Substitutions in a minibinder against a BetR N-terminal domain protein

The starting design is a helical minibinder of 71 residues, set against the transcription regulator BetR N-terminal domain-containing protein from Rathayibacter. All structures and binding outcomes here are computed, not measured.

Target sequence: MNDALHPDPGTAVVIDAVNRSHRSHASIARSLGISDSTMHRKMTCKSPMTVAEADRICRTLRTTFSAELRRAQV

Starting design: MSDEEQLEKLKKELKKMVKNGAPPEDIIVNLLEMLMAINTVAKKNPGEYSEELKKERKEIEKIIEKLRRAQ

Predicted structure:
Amino acid sequence: MNDALHPDPGTAVVIDAVNRSHRSHASIARSLGISDSTMHRKMTCKSPMTVAEADRICRTLRTTFSAELRRAQV
Amino acid sequence: MSDEEQLEKLKKELKKMVKNGAPPEDIIVNLLEMLMAINTVAKKNPGEYSEELKKERKEIEKIIEKLRRAQ
Repeated sequence: MNDALHPDPGTAVVIDAVNRSHRSHASIARSLGISDSTMHRKMTCKSPMTVAEADRICRTLRTTFSAELRRAQV
Repeated sequence: MSDEEQLEKLKKELKKMVKNGAPPEDIIVNLLEMLMAINTVAKKNPGEYSEELKKERKEIEKIIEKLRRAQ
């Protein structure tokens, strides 16, 4: 059984939003005041993402977590 | 603003949405946020409380699936 962190739907939505933005993880990390390694762990699901963190990331992309969740709902 | 406080806020928002007849899309978004909050709280609190949260997560997942099918 491989129990590596599995991205929940919310984390997957944030990762997709970051990828679509074409902003580097480093630029987003700088805007959030976190290290590049912390950002990398979030984006690779090695560290869990909270609702607050998800929303902060989305706001650096000029959107909100709620808006990105709605976007993903066909 | 702890993860537990975020979860309680989302539960209160859900009750208001249901009372006001919010469309399924809004309820699904709220439930998805609740799933994320439950995951973080459960990770911090291993033991019996974590098992109750896992059951709640499963129930929420079932509700989301039913709502998506009804759309």

The binder lays its second helix along the target. Its Met36 sits in a pocket lined by target Gly10, Thr11, Met49, Val51, Ala54 and Phe65, while its Val29, Leu32 and Glu33 cover the target helix around Leu69. Toward one end, binder Asp26 forms a salt bridge with target Arg70, and toward the other, binder Lys43 rests on target Pro48. From the binder's first helix, Gln6 touches target Val51, and from the third, Arg68 hydrogen-bonds to target Gln73.

Predicted binding by the D26W mutant trails that of the running best, here the starting design. Binder Asp26 pairs with the positive charge of target Arg70, and a bulky, neutral tryptophan cannot keep that salt bridge. This is a plausible cause, though the mutant cannot be placed reliably on the target.

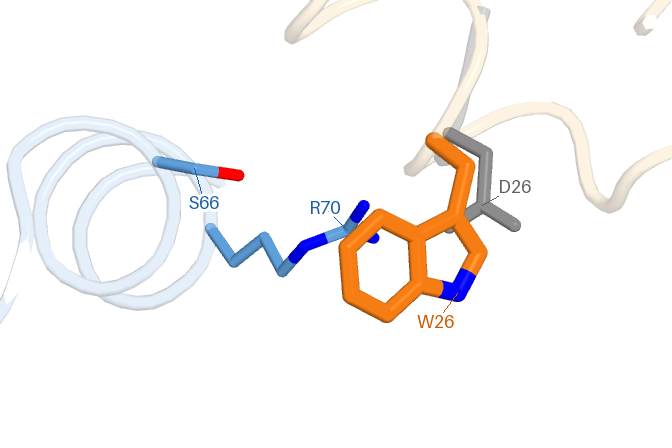
D26W overlaid on the earlier design's pose, with the old side chain gray, the new one orange, and target Ser66 and Arg70 blue. Only one of the repeated predictions is pictured each time, with dashes for its possible hydrogen bonds; the description keeps to bonds found in a majority of the models.

If the binder is given V29I, it is expected to bind the target about as well as before. Binder Val29 lies against target Ser66, Leu69 and Arg70, and isoleucine keeps the Leu69 and Arg70 contacts. The site seems to accept either branched hydrophobic side chain, with no benefit from the extra carbon. Valine stays.

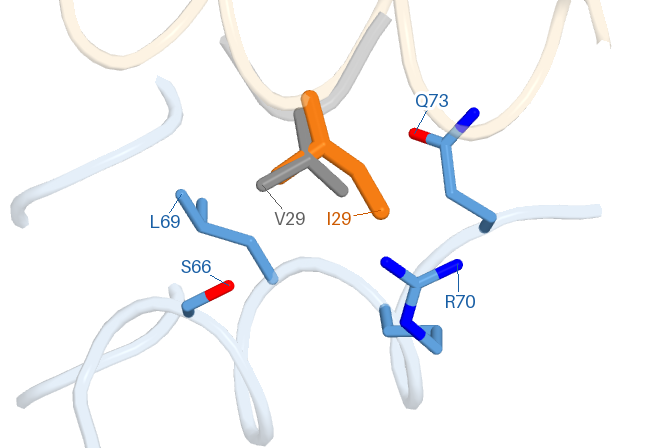
V29I beside target Ser66, Leu69, Arg70 and Gln73.

For E33D, predicted binding to the target is lower. Binder Glu33 lies on target Phe65 and Leu69, both hydrophobic. The mutant has no dependable pose, but aspartate keeps the charge on a shorter chain and presumably offers those residues less nonpolar surface.

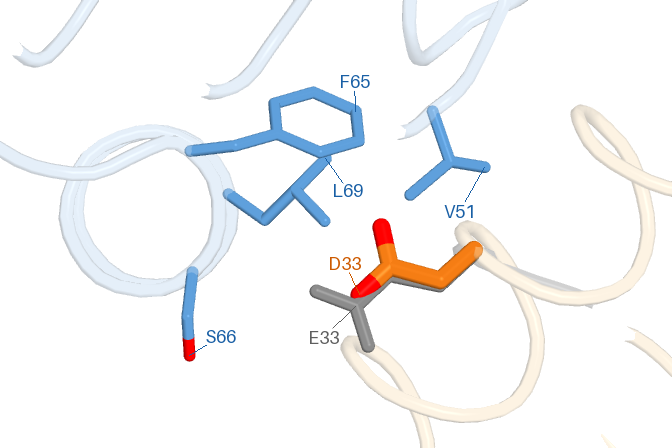
E33D overlaid on the earlier design's pose, near target Val51, Phe65, Ser66 and Leu69.

Modelled binding by the mutant with M36Y and R68V falls short of the running best. In the binder, a rigid ring replaces the flexible Met36 in the pocket, and valine cannot make the side-chain hydrogen bond from Arg68 to target Gln73. No clear bound arrangement emerges, and either substitution could be responsible.

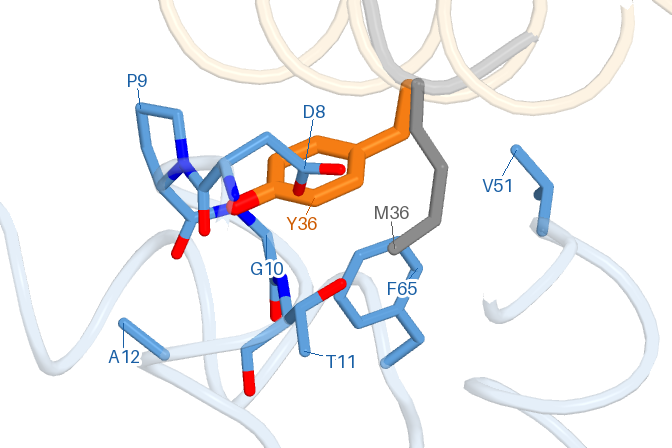
M36Y overlaid on the earlier design's pose, among target residues including Gly10, Thr11, Val51 and Phe65.

Given M36R and N39Y, the binder is expected to bind the target worse. Arginine brings a charge to the largely nonpolar pocket, and tyrosine adds bulk where binder Asn39 only grazes target Asp8. Burying a charge is usually costly, but the mutant's placement is uncertain and the two effects cannot be separated.

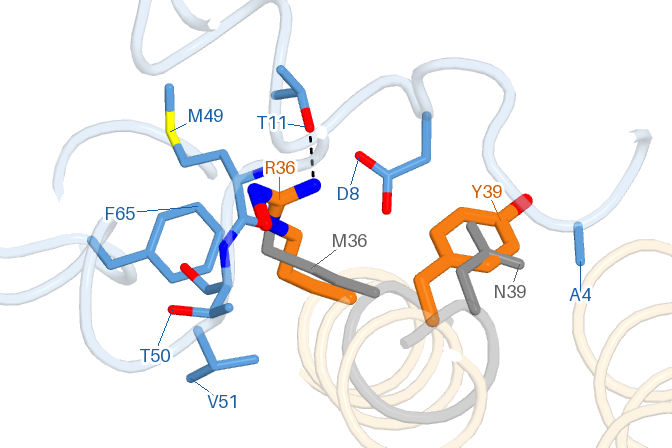
M36R and N39Y with target residues including Asp8, Thr11, Met49, Val51 and Phe65.

For E33M, computed binding is far higher. Like the glutamate, binder Met33 contacts target Phe65 and Leu69, and it also reaches Val51. The likely explanation is that this hydrophobic patch prefers a long, uncharged side chain to a carboxylate that must shed water. The gain comes even though binder Arg68 loses its hydrogen bond to target Gln73. This mutant becomes the running best.

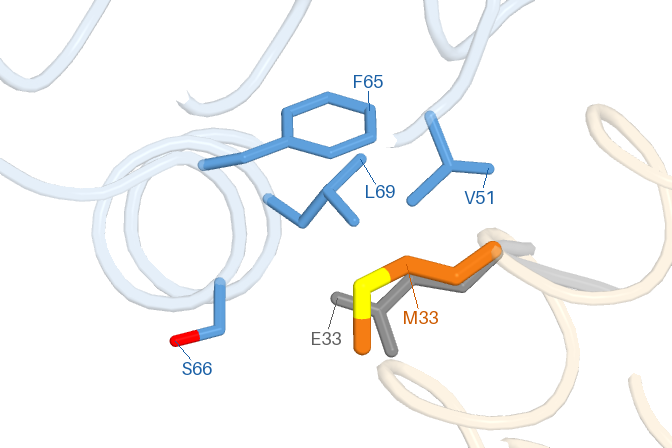
E33M beside target Val51, Phe65, Ser66 and Leu69.

Predicted binding by the mutant with M33A, M36F, I60H and E61K falls far behind that of the running best. Binder Ala33 loses target Phe65 and only brushes Val51 and Leu69, while binder Phe36 keeps the pocket contacts and adds target Asp8. Binder positions 60 and 61, on the third helix, make no lasting target contact before or after. New polar contacts appear, from binder Thr40 to the target Met49 backbone and from binder Lys43 to target Asp8, but binder Gln6 and Ile28 lose their packing. Uncovering the hydrophobic patch may outweigh the additions, though no substitution is isolated.

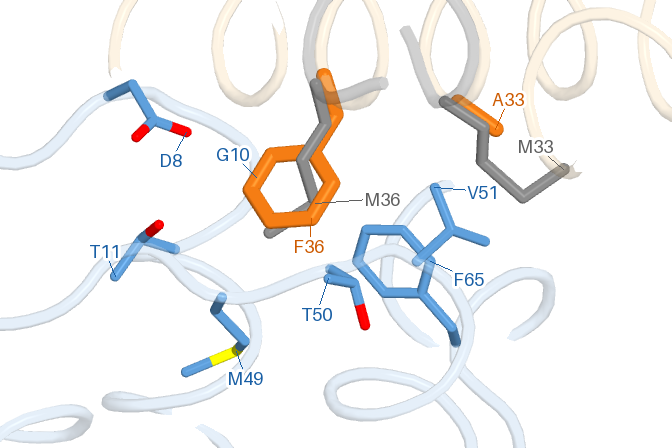
M36F and M33A with target residues including Asp8, Met49, Val51 and Phe65.

If the binder receives E25M, I28L, K43T and R68Y, it is predicted to bind worse. Binder Met25 lies on target Leu69, Arg70 and Gln73, where glutamate made only glancing contact, and binder residue 28 shifts from target Gln73 to Leu69. Binder Thr43 and Tyr68 settle on target Pro48 and Gln73, respectively. Centrally, however, binder Met33 loses target Leu69 and binder Met36 loses target Met49. The added packing at the edges may come at the expense of the central fit.

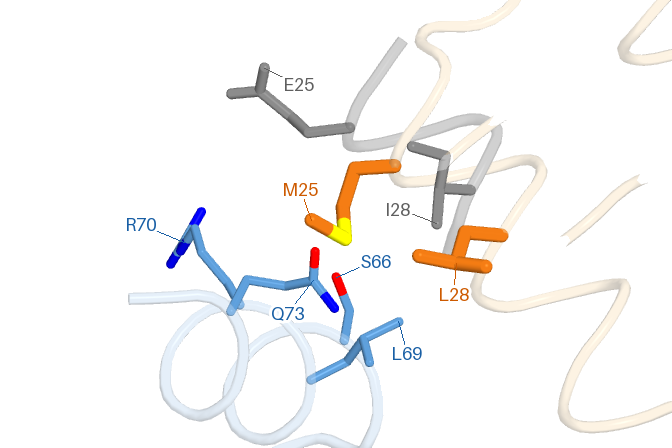
E25M and I28L near target Ser66, Leu69, Arg70 and Gln73.

For D3V, V29E, L32M and M33A together, predicted binding is far lower, and no trustworthy pose results. Binder Asp3 hardly meets target Thr50, but binder Val29, Leu32 and Met33 all cover target Leu69. Adding a charge to that cluster while shortening residue 33 probably disrupts it, although the share of each substitution is unknown.

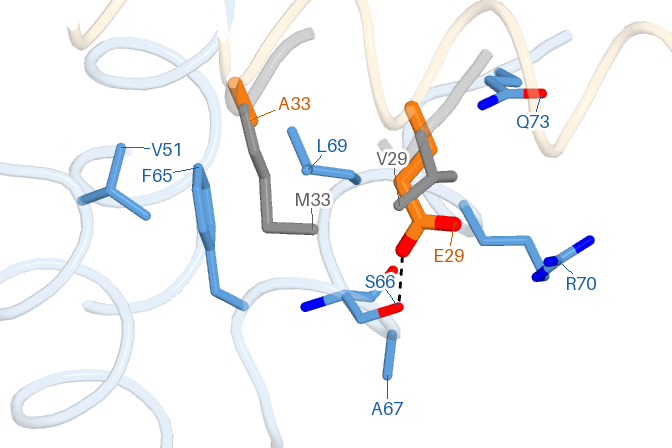
V29E and M33A with target residues including Val51, Phe65, Leu69 and Arg70.

Computed binding by the mutant with Q6N and A37I trails the running best by a wide margin. Beforehand, binder Gln6 rests on target Val51 and binder Ala37 just reaches it. Asparagine may be too short or isoleucine too bulky, but without a reliable pose both ideas remain guesses.

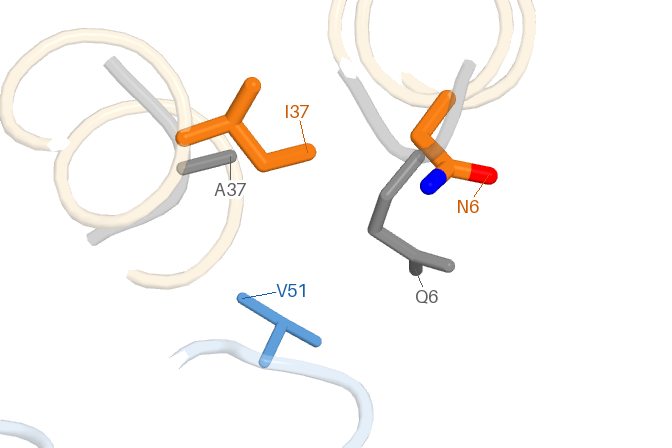
Q6N and A37I around target Val51.

With I28Y, the binder is expected to bind the target far worse. Both isoleucine and tyrosine lie against target Gln73 from the binder's second helix, so the contacts do not explain the drop. Isoleucine stays.

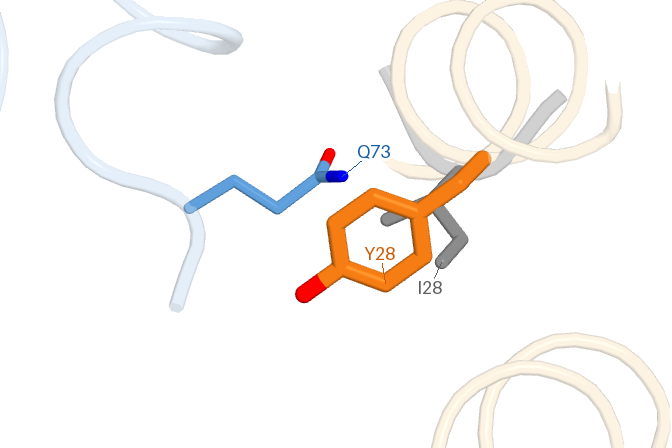
I28Y beside target Gln73.

For D26E, M36Y, A37M and T40V together, modelled binding is much lower. These substitutions alter the binder residues that face target Arg70, the pocket, Val51 and Thr50, respectively, and the mutant finds no convincing position. Tyrosine at binder position 36 again accompanies a loss, which suggests a poor fit in the pocket, but again it does not come alone.

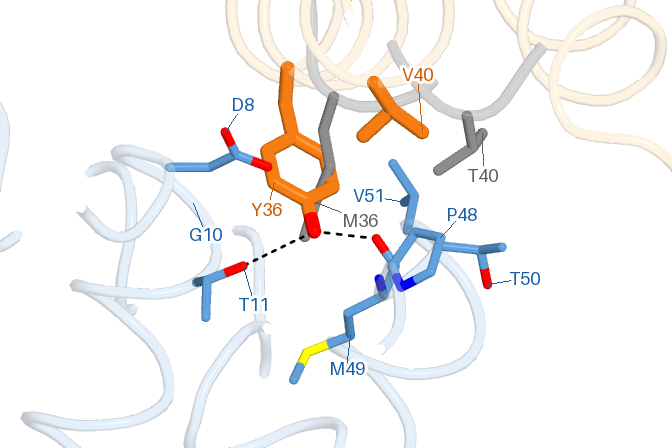
M36Y and T40V with target residues including Gly10, Thr11, Pro48, Met49 and Thr50.

Predicted binding by the L10M mutant is weaker than that of the running best. On the binder's first helix, Leu10 only skims target Val51, whereas methionine presses against it. Binder Gln6 then loses that same partner, and binder Thr40 exchanges packing on target Thr50 for a hydrogen bond to the target Met49 backbone. The longer side chain may displace a more useful neighbour.

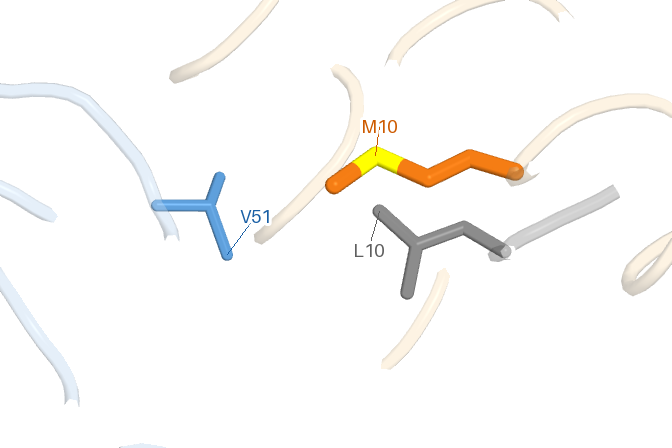
L10M beside target Val51.

If the binder is given I28V and A37G, it is expected to bind far worse. Binder Val28 still meets target Gln73, but Gly37 gives up alanine's light contact with target Val51. Binder Gln6 and Thr40 also come away from target Val51 and Thr50, respectively. Glycine tends to destabilize helices and may loosen the second helix, though a cost from valine cannot be excluded. The running best still carries only E33M.

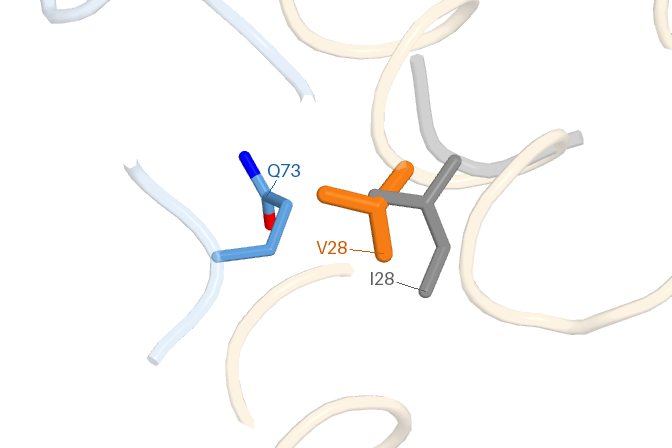
I28V beside target Gln73.

For Q6M, predicted binding is higher. Binder Met6 keeps glutamine's contact with target Val51 and extends to Ala52, plausibly covering these nonpolar residues more fully. Elsewhere, binder Arg68 regains its hydrogen bond to target Gln73, and binder Met36 loses target Thr11. Q6M joins E33M in the running best.

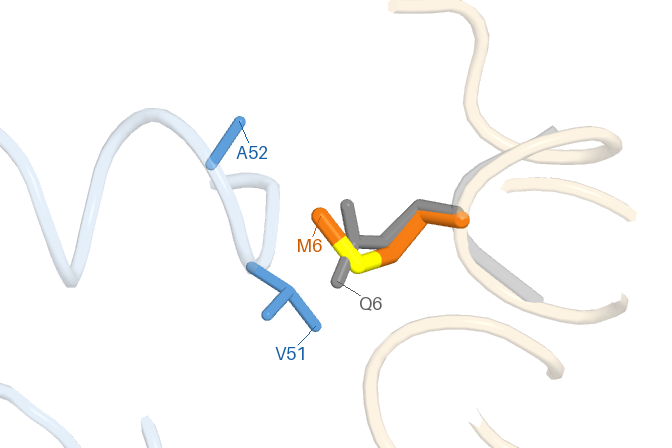
Q6M beside target Val51 and Ala52.

Computed binding by the mutant with M6E, V41L, K43A and R57S surpasses that of the running best. Binder Glu6 still lies against target Val51 and now hydrogen-bonds to the backbone of Val51 and Ala52. These residues begin a target helix, where exposed backbone amides generally suit a carboxylate. Binder Ala43 rests on target Pro48, which Lys43 only grazes in the preceding design, while binder positions 41 and 57 have no steady partner on the target. Binder Thr40 gains target Pro48 and a hydrogen bond to the Met49 backbone, and binder Met36 recovers target Thr11. Capping the helix is an attractive explanation, but no mutant isolates it. All four substitutions carry forward.

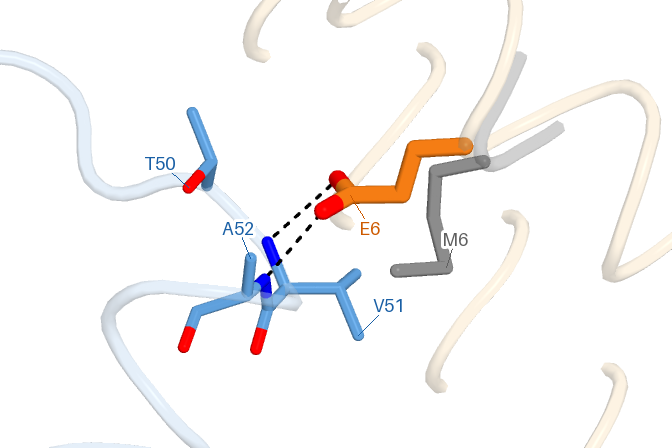
M6E near target Thr50, Val51 and Ala52.

Given L10V and E48K, the binder is predicted to bind the target better. Binder Val10 gives up leucine's faint contact with target Val51, and binder position 48, on the third helix, makes no sustained contact either way. Binder Glu6 adds target Thr50 and binder Met33 adds target Ser66, while binder Glu25 loses its packing against target Arg70. A smaller residue 10 may let its neighbours settle, which would agree with the L10M result, but E48K could also contribute. Both are kept.

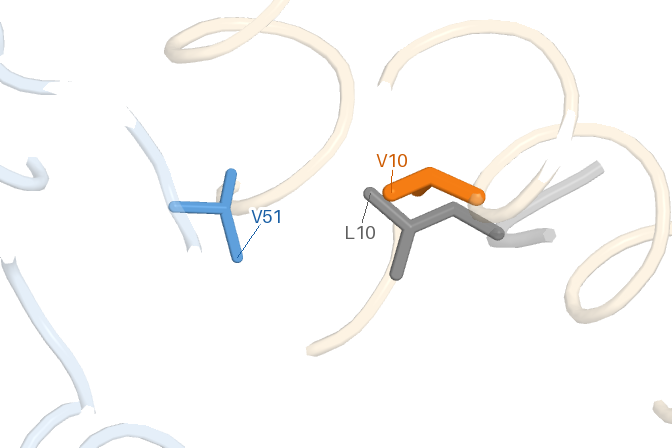
L10V near target Val51.

The overall best design carries Q6E, L10V, E33M, V41L, K43A, E48K and R57S relative to the start. It is predicted to bind far better than the starting design, and its interface is modelled with confidence.

Final design: MSDEEELEKVKKELKKMVKNGAPPEDIIVNLLMMLMAINTLAAKNPGKYSEELKKESKEIEKIIEKLRRAQ

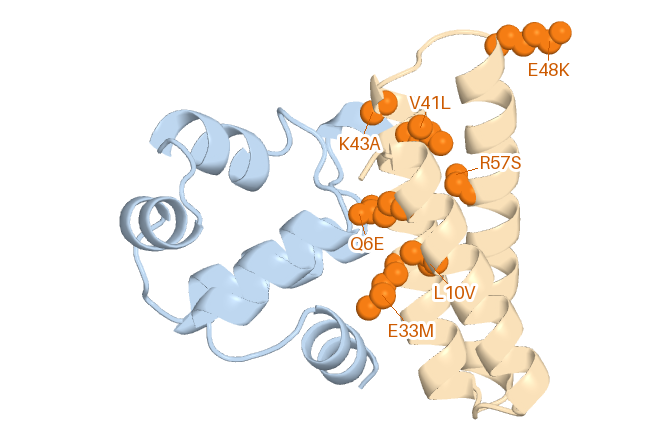
The whole final complex, with the target pale blue, the binder pale orange, and side chains that differ from the start as orange spheres.

Against this target, the predictions favor a binder helix with a hydrophobic centre. The clearest preference is for a long, uncharged methionine at binder position 33, over target Val51, Phe65 and Leu69. Binder Met36 fills the adjoining pocket, and every mutant replacing it fares worse, though always with other substitutions present. Binder Leu32 and either valine or isoleucine at position 29 complete the cover over target Leu69.

Around that centre, the favored design makes polar contacts. Binder Glu25 and Asp26 form salt bridges with target Arg70, binder Thr40 hydrogen-bonds to the target Met49 backbone, and binder Arg68 to target Gln73. At binder position 6, methionine improves on glutamine, and the best design uses glutamate to reach the backbone of target Val51 and Ala52. At the rim, binder Ile28 rests on target Gln73, binder Leu35 on target Pro9, and binder Ala43 and Lys44 on target Pro48.

In the binder, the predictions disfavor an acidic residue at 33, tryptophan at 26, tyrosine at 28 and methionine at 10. Less certainly, since the evidence comes from combined substitutions, they also disfavor alanine at 33, a charge at 29, a ring or charge at 36, and replacing Ala37. Added contacts alone do not ensure better predicted binding, particularly when the existing fit around target Val51 and Leu69 is disturbed.